Biochemist: The target is a bacterial helix-turn-helix transcriptional regulator, or possibly one domain of it: MAQLVEITNLNRSYLIRVFRQAVGMPPFTYLNQIRVRKAKQFLEKGMSVADAAIAVGMSDQSHLTRHFKRIFGITPGCYRKMSTSFKTD

The starting nanobody, numbered sequentially like the target, is: EVQLVESGGGLVQPGGSLRLSCAASGGTIRNALMGWFRQAPGKEREFVAAIEESDGLLAYADSVKGRFTISADNSKNTAYLQMNSLKPEDTAVYYCAKIKGGGNRDWGQGTLVTVSS

Co-folded model of the target and the binder:
């Protein structure tokens, strides 16, 4: 296997195909999963859903909500509320 | 509860630079998620940048990436925002915040940054 540096001389379409074979999903889908997981961390720390969306590079709260719900099964607003409600006196 | 005081704002020409400081007292910023936010006239407060060095968290709004740098100095209990290549659209009151679990936040009073030719 050639080094990754040598692969970067290939066109973008080929690199996308290689990425899909290695990771099992398109690069854009993988990036969104990383963004959603990072957003989850910010929500746990108390960041609002709107701010978390901007912080992870999503255009708005709706965009984050759709991807977050797809990955975790609940909205980021619900998750934030659950994370803060675990705090006991 | 931590008290936050922002400083370093002012009037600057487009392309200029400013360094904002957020001095904390009455509590530590160590292991805390510190954030900078801004509010332009007639607009809602928006996220600019956040850092928590202990957990390796670092984030910027897309509008400031590559131009602004957030940092924290735990020995001085101070967070910083280095703002380079300033644009008129960066004009706003800049607020520092300690973001806490349970939805609580400690906010500073704000410092005005005006970018005008």
């Amino acid at each position: 296997m050639a080094q990754l540096v040598e692969i970067t001389n290939l066109n973008r379409s080929y690199l996308i195909r290689v990425f899909r074979q290695a990771v099992g999903m398109p690069p854009f889908t993988y990036l969104n999963q990383i963004r959603v997981r990072k957003a989850k961390q910010f929500l746990e720390k108390g960041m609002s859903v709107a701010d978390a969306a901007i912080a992870v590079g999503m255009s708005d709260q709706s965009h984050l909500t759709r991807h977050f719900k797809r990955i975790f099964g609940i909205t980021p607003g619900c998750y934030r509320k659950m994370s803060t409600s675990f705090k006991t006196d | 509860e931590v008290q936050l005081v922002e400083s370093g704002g002012g009037l600057v020409q487009p392309g200029g630079s400013l360094r904002l400081s957020c001095a904390a007292s009455g509590g530590t910023i160590r292991n805390a998620l510190m954030g900078w936010f801004r509010q332009a006239p007639g607009k809602e407060r928006e996220f600019v940048a956040a850092i928590e060095e202990s957990d390796g968290l670092l984030a910027y709004a897309d509008s400031v990436k590559g131009r602004f740098t957030i940092s924290a100095d735990n020995s001085k209990n101070t967070a910083y925002l280095q703002m380079n290549s300033l644009k008129p659209e960066d004009t706003a009151v800049y607020y520092c915040a300690k973001i806490k679990g349970g939805g609580n936040r400690d906010w500073g009073q704000g410092t005005l940054v005006t970018v005008s030719s």

How does it sit?

Structural biologist: All structures and binding effects here are computed, not measured. The binder's Leu33, Leu57 and Ala59 gather around target Phe42, while its framework Phe47 covers target Met47, Asp51, Ile54 and Ala55. Binder Glu52 and Asp55 form salt bridges with target Lys45, and binder Arg105 with target Asp51.

Biochemist: True or false: the binder mutant p.Leu57Gly/p.Gly101Ser is predicted to bind better than the starting design, our incumbent.

Structural biologist: False; binding is disfavored, and no reliable pose emerges. Glycine removes the CDR2 leucine's packing against target Gln41, Phe42 and Lys45. That seems the likelier cost, since Gly101 only grazed Lys45, but the two changes are inseparable.

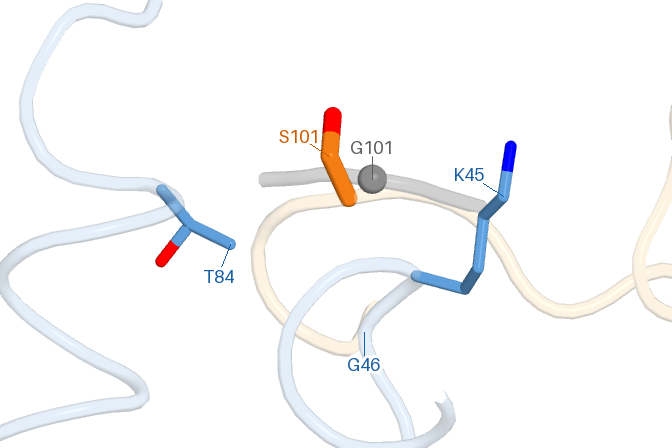
Binder p.Gly101Ser near target Lys45, Gly46 and Thr84, with old side chains gray, new ones orange and target residues blue. Here and below, any dashes link polar atoms that lie close in one sampled model; the text follows the consensus of the predictions, so the two can differ.

Biochemist: If I introduce p.Leu57Thr/p.Leu58Gln/p.Ala59Phe/p.Ile99Asp, does predicted binding go down?

Structural biologist: Yes, it drops, with no dependable pose. Phenylalanine may crowd target Phe42 and Ala55, and aspartate puts charge where Ile99 lay against target Gly46 and Met47.

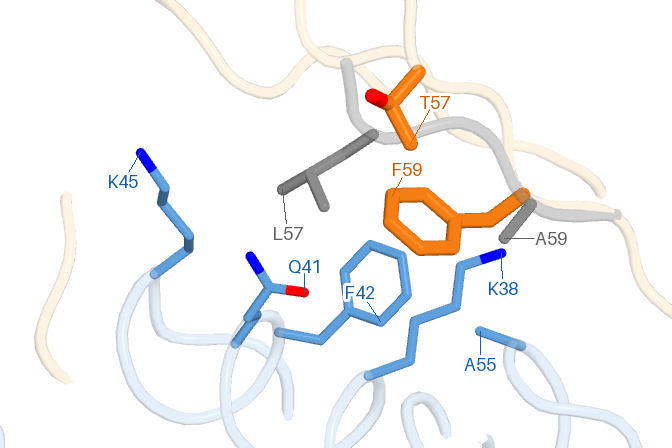
Binder p.Ala59Phe/p.Leu57Thr overlaid near target Lys38, Phe42 and Ala55.

Biochemist: Does p.Asp55Asn/p.Leu58Pro/p.Lys100Trp/p.Arg105Leu improve or worsen modelled binding?

Structural biologist: Worsens it, leaving the placement uncertain. The charges pairing with target Lys45 and Asp51 disappear, and proline might disturb the backbone hydrogen bond from binder position 58 to target Lys38.

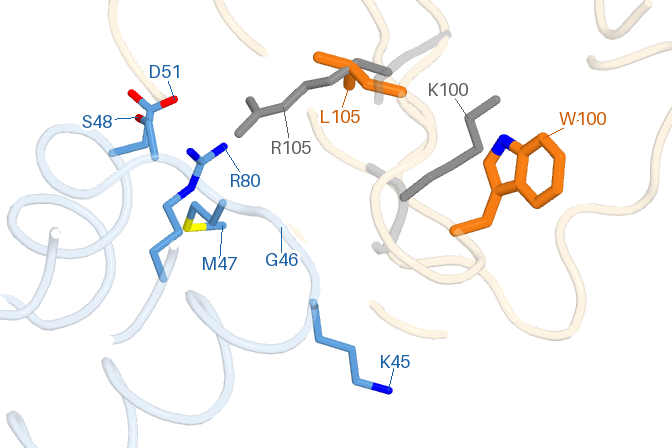
Binder p.Arg105Leu/p.Lys100Trp overlaid near target Lys45, Asp51 and Arg80.

Biochemist: Is p.Asp55Tyr alone a tighter or looser predicted binder?

Structural biologist: Looser, without a credible pose. Tyrosine cannot replace this CDR2 salt bridge to target Lys45, so the charge probably matters, though added bulk may hurt too.

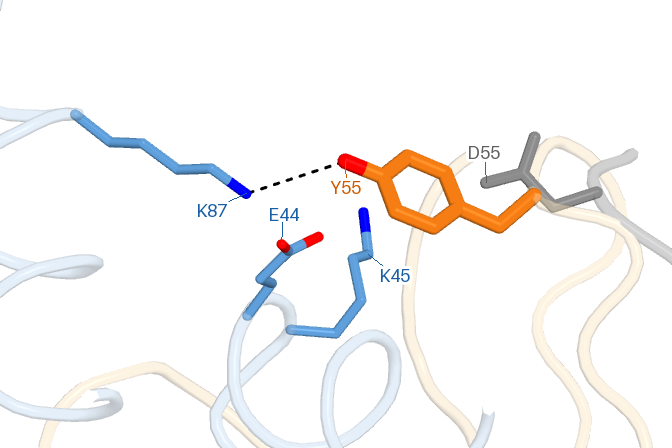
Binder p.Asp55Tyr near target Glu44, Lys45 and Lys87.

Biochemist: If the incumbent acquires p.Leu57Val/p.Leu58Val/p.Gly101Ser/p.Gly102Leu, which way would predicted binding move?

Structural biologist: Downward, most likely; the pose is unresolved. Valine at 57 may be too short for the patch around target Phe42, and replacing both glycines could restrict CDR3.

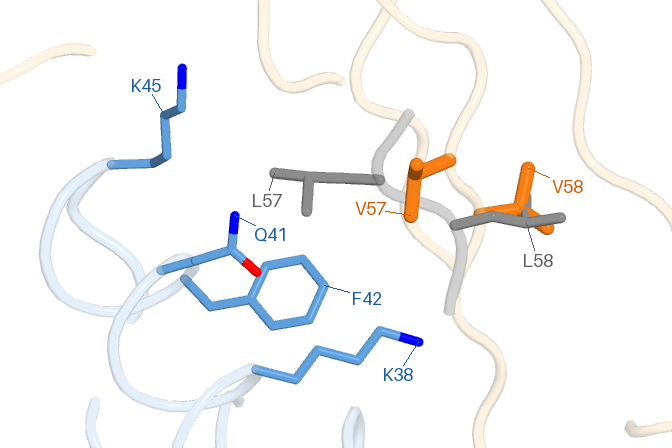
Binder p.Leu57Val/p.Leu58Val overlaid near target Lys38, Gln41 and Phe42.

Biochemist: Can p.Glu52Asp out-bind the incumbent in the predictions?

Structural biologist: No, it roughly ties, and is not kept. The shorter acid still pairs with target Lys45, and binder Asp55 now also packs against that lysine.

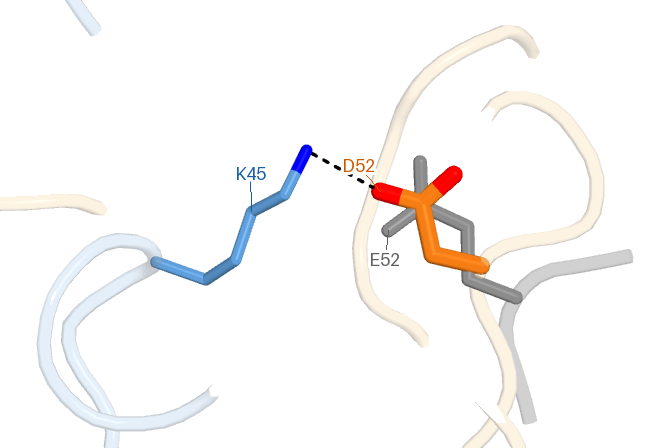
Binder p.Glu52Asp beside target Lys45.

Biochemist: True or false: p.Leu33Asp/p.Ile99Trp/p.Lys100Gln/p.Arg105Asn is expected to favor binding.

Structural biologist: False; it fares worse and finds no convincing pose. Aspartate replaces the CDR1 leucine against target Phe42, where burying charge should be costly, and asparagine cannot salt-bridge target Asp51.

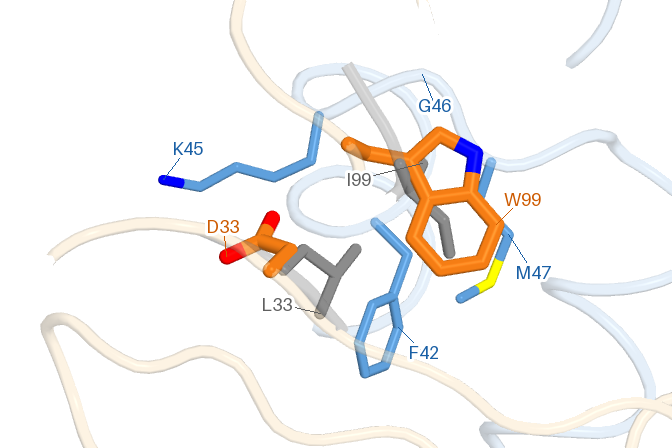
Binder p.Ile99Trp/p.Leu33Asp overlaid near target Phe42, Gly46 and Met47.

Biochemist: So with p.Glu52His/p.Lys100Pro, does computed binding go down?

Structural biologist: No, it goes up, making this the incumbent. His52 packs against target Lys45 in place of the salt bridge. Pro100 settles against target Gly46, which Lys100 only brushed, while binder Ile99 loses that contact. Either mutation could be responsible, but an acid at 52 appears dispensable.

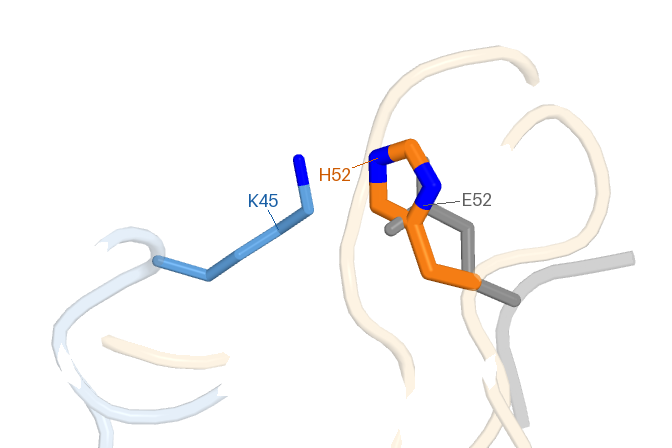
Binder p.Glu52His beside target Lys45.

Biochemist: Can you tell me whether p.Ala59Gly improves or worsens predicted binding?

Structural biologist: Improves it greatly, and it is carried forward. Alanine pressed against target Phe42 and Ala55, which glycine only skims. Binder Tyr60 gains a backbone-to-backbone hydrogen bond with target Ala55, and binder Leu57 reaches target Lys38. I infer that removing the methyl lets this strand lie closer.

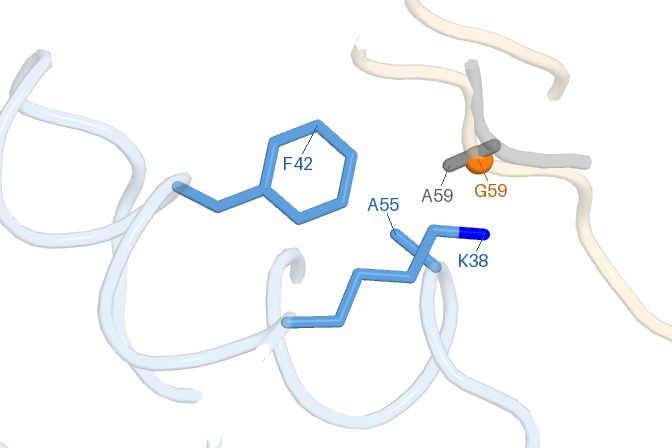
Binder p.Ala59Gly near target Lys38, Phe42 and Ala55.

Biochemist: Is p.Leu57His/p.Leu58Ile modelled as tighter or looser?

Structural biologist: Far looser, and in a different pose. His57 lies against target Phe86, abandoning the Phe42 patch, and Ile58 loses the hydrogen bond to target Lys38. The more polar histidine may suit leucine's old site poorly.

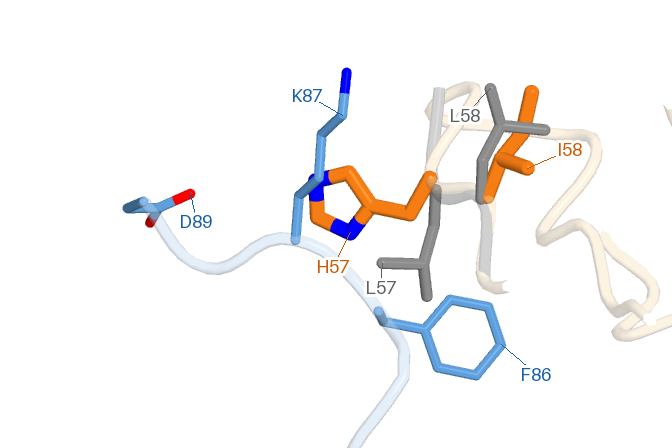
Binder p.Leu57His/p.Leu58Ile, with the earlier binder superposed, near target Phe86, Lys87 and Asp89.

Biochemist: Where would p.His52Leu/p.Asp55Asn/p.Gly59Ala/p.Pro100Tyr take predicted binding?

Structural biologist: Sharply downward, with no trustworthy pose. It restores the unfavorable methyl at 59 and neutralizes the remaining acid paired with target Lys45, both plausible causes.

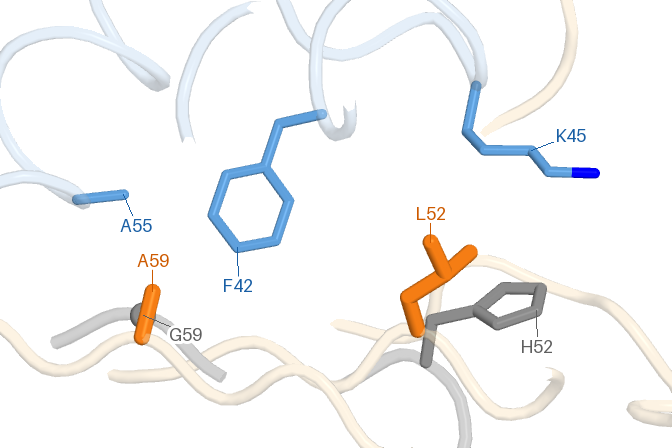
Binder p.Gly59Ala/p.His52Leu near target Phe42, Lys45 and Ala55.

Biochemist: Can p.Leu33Ile/p.Asp55Glu/p.Gly59Ala/p.Pro100Met beat the incumbent's predicted binding?

Structural biologist: No, it falls far short and has no settled pose. Glutamate keeps the charge facing target Lys45 and isoleucine stays hydrophobic, but with Ala59 back, neither conservative swap can be judged separately.

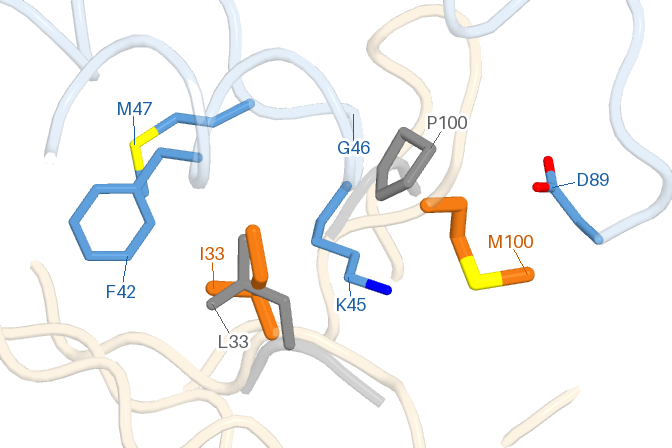
Binder p.Leu33Ile/p.Pro100Met near target Phe42, Gly46 and Met47.

Biochemist: True or false: p.Leu33Phe/p.Ala50Ile/p.Gly59Leu/p.Pro100Glu would favor computed binding.

Structural biologist: False; it strongly disfavors it, and the pose is indeterminate. Binder positions 33, 50 and 59 all border target Phe42, so enlarging them together probably overfills the space.

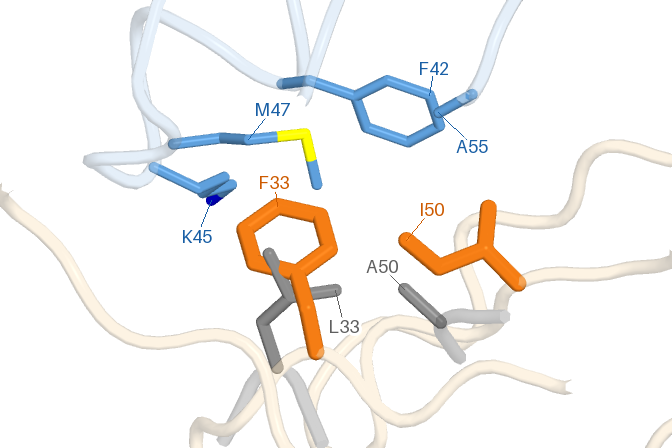
Binder p.Leu33Phe/p.Ala50Ile near target Phe42, Met47 and Ala55.

Biochemist: If I introduce just p.Leu57Met, does predicted binding drop?

Structural biologist: Yes, it drops. Methionine retains target Gln41, Phe42 and Lys45 but loses Lys38, suggesting that leucine's branched shape matters beyond its hydrophobicity.

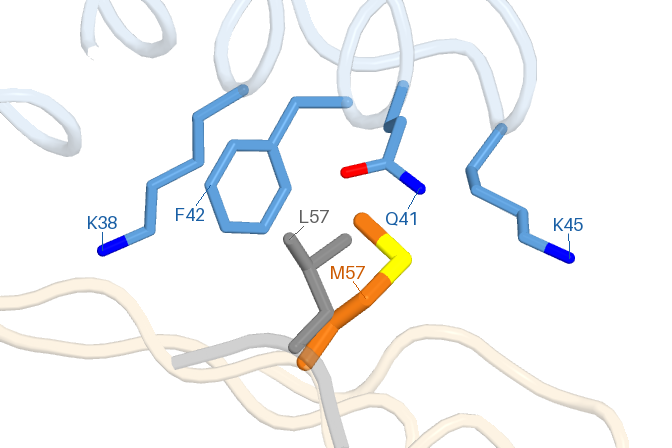
Binder p.Leu57Met among target Lys38, Gln41, Phe42 and Lys45.

Biochemist: Does p.Glu53Asp/p.Leu58Asn/p.Pro100Trp/p.Gly101Arg improve or worsen expected binding?

Structural biologist: Improves it, so all four join the incumbent. Gly101 had no steady contact, whereas Arg101 hydrogen-bonds to the backbone of target Glu44 and Ser83 and packs against Lys45 and Lys87, despite sharing Lys87's charge. Binder Ile99 regains target Gly46, and Arg105 gains a salt bridge to target Asp51. Asn58 keeps the backbone bond to target Lys38, Trp100 touches only lightly, and Asp53 makes no lasting contact. Arginine is the tempting explanation, but it is never isolated.

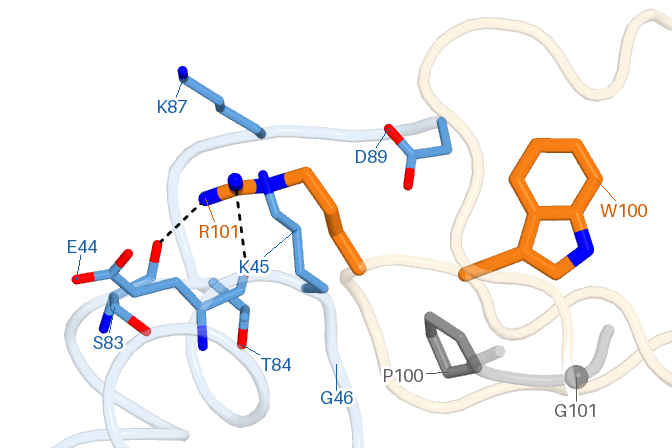
Binder p.Gly101Arg/p.Pro100Trp, with the earlier binder superposed, near target Glu44, Lys45, Ser83 and Lys87.

Biochemist: Is p.Gly59Arg/p.Ile99Leu/p.Arg101Ser/p.Gly103Pro a tighter or looser binder in the models?

Structural biologist: Much looser, with no reliable placement. Arginine at 59 probably cannot fit against target Phe42 and Ala55, and serine lacks Arg101's reach.

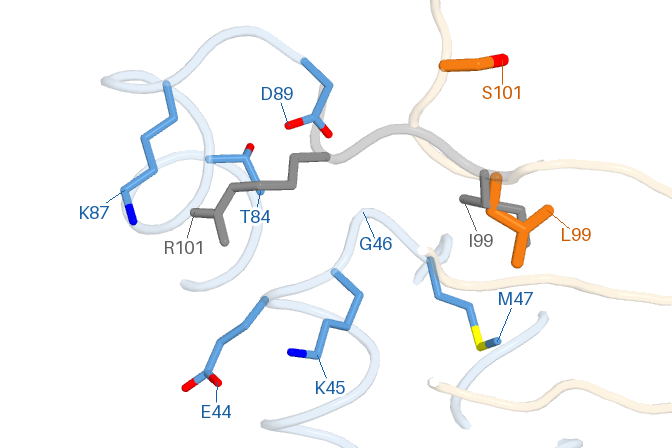
Binder p.Arg101Ser/p.Ile99Leu overlaid near target Glu44, Gly46 and Lys87.

Biochemist: Suppose the incumbent acquires p.Ala32Tyr/p.Gly59Ala/p.Trp100Lys/p.Arg101Gly; which way does predicted binding move?

Structural biologist: Steeply downward. Ala59 again presses on target Phe42 and Ala55, and binder Tyr60 loses its backbone bond, fitting the idea that the methyl holds the strand away. Gly101 gives up arginine's hydrogen bonds, while positions 32 and 100 make little contact either way.

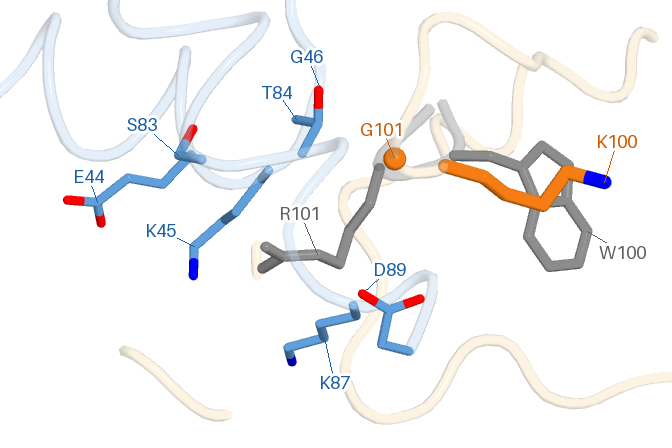
Binder p.Arg101Gly/p.Trp100Lys near target Glu44, Lys45, Ser83 and Lys87.

Biochemist: Which design comes out best overall?

Structural biologist: The one carrying p.Glu52His/p.Glu53Asp/p.Leu58Asn/p.Ala59Gly/p.Lys100Trp/p.Gly101Arg. It is predicted to bind far better than the start, with moderate confidence in its interface: EVQLVESGGGLVQPGGSLRLSCAASGGTIRNALMGWFRQAPGKEREFVAAIHDSDGLNGYADSVKGRFTISADNSKNTAYLQMNSLKPEDTAVYYCAKIWRGGNRDWGQGTLVTVSS

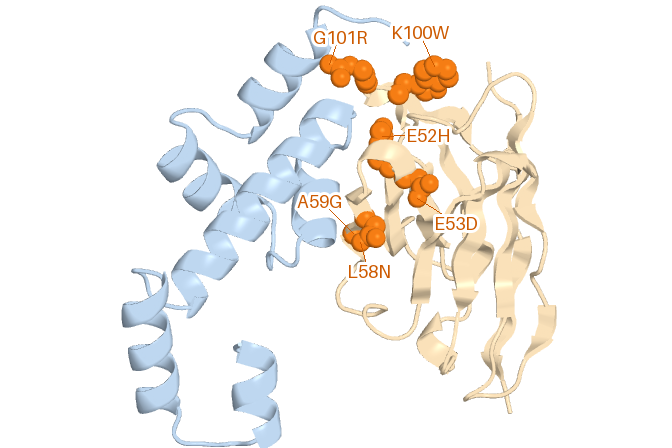
The final complex, target pale blue and binder pale orange, with side chains that differ from the start as orange spheres.

Biochemist: So what does this target want from a binder?

Structural biologist: The predictions favor a close, uncrowded fit around target Phe42. That means binder Leu57 and Gly59, both supported by single mutations, with Leu33 and Phe47 supplying hydrophobic cover and the backbones of positions 58 and 60 bonding to target Lys38 and Ala55. Target Lys45 favors an aspartate at binder position 55, while position 52 tolerates an acid or histidine. In CDR3, with less direct support, they favor Ile99 against target Gly46, a long hydrogen-bond donor like Arg101, and Arg105 opposite target Asp51. Avoid any side chain at 59, replacing Leu57, losing the charge at 55, and probably extra bulk or charge against target Phe42.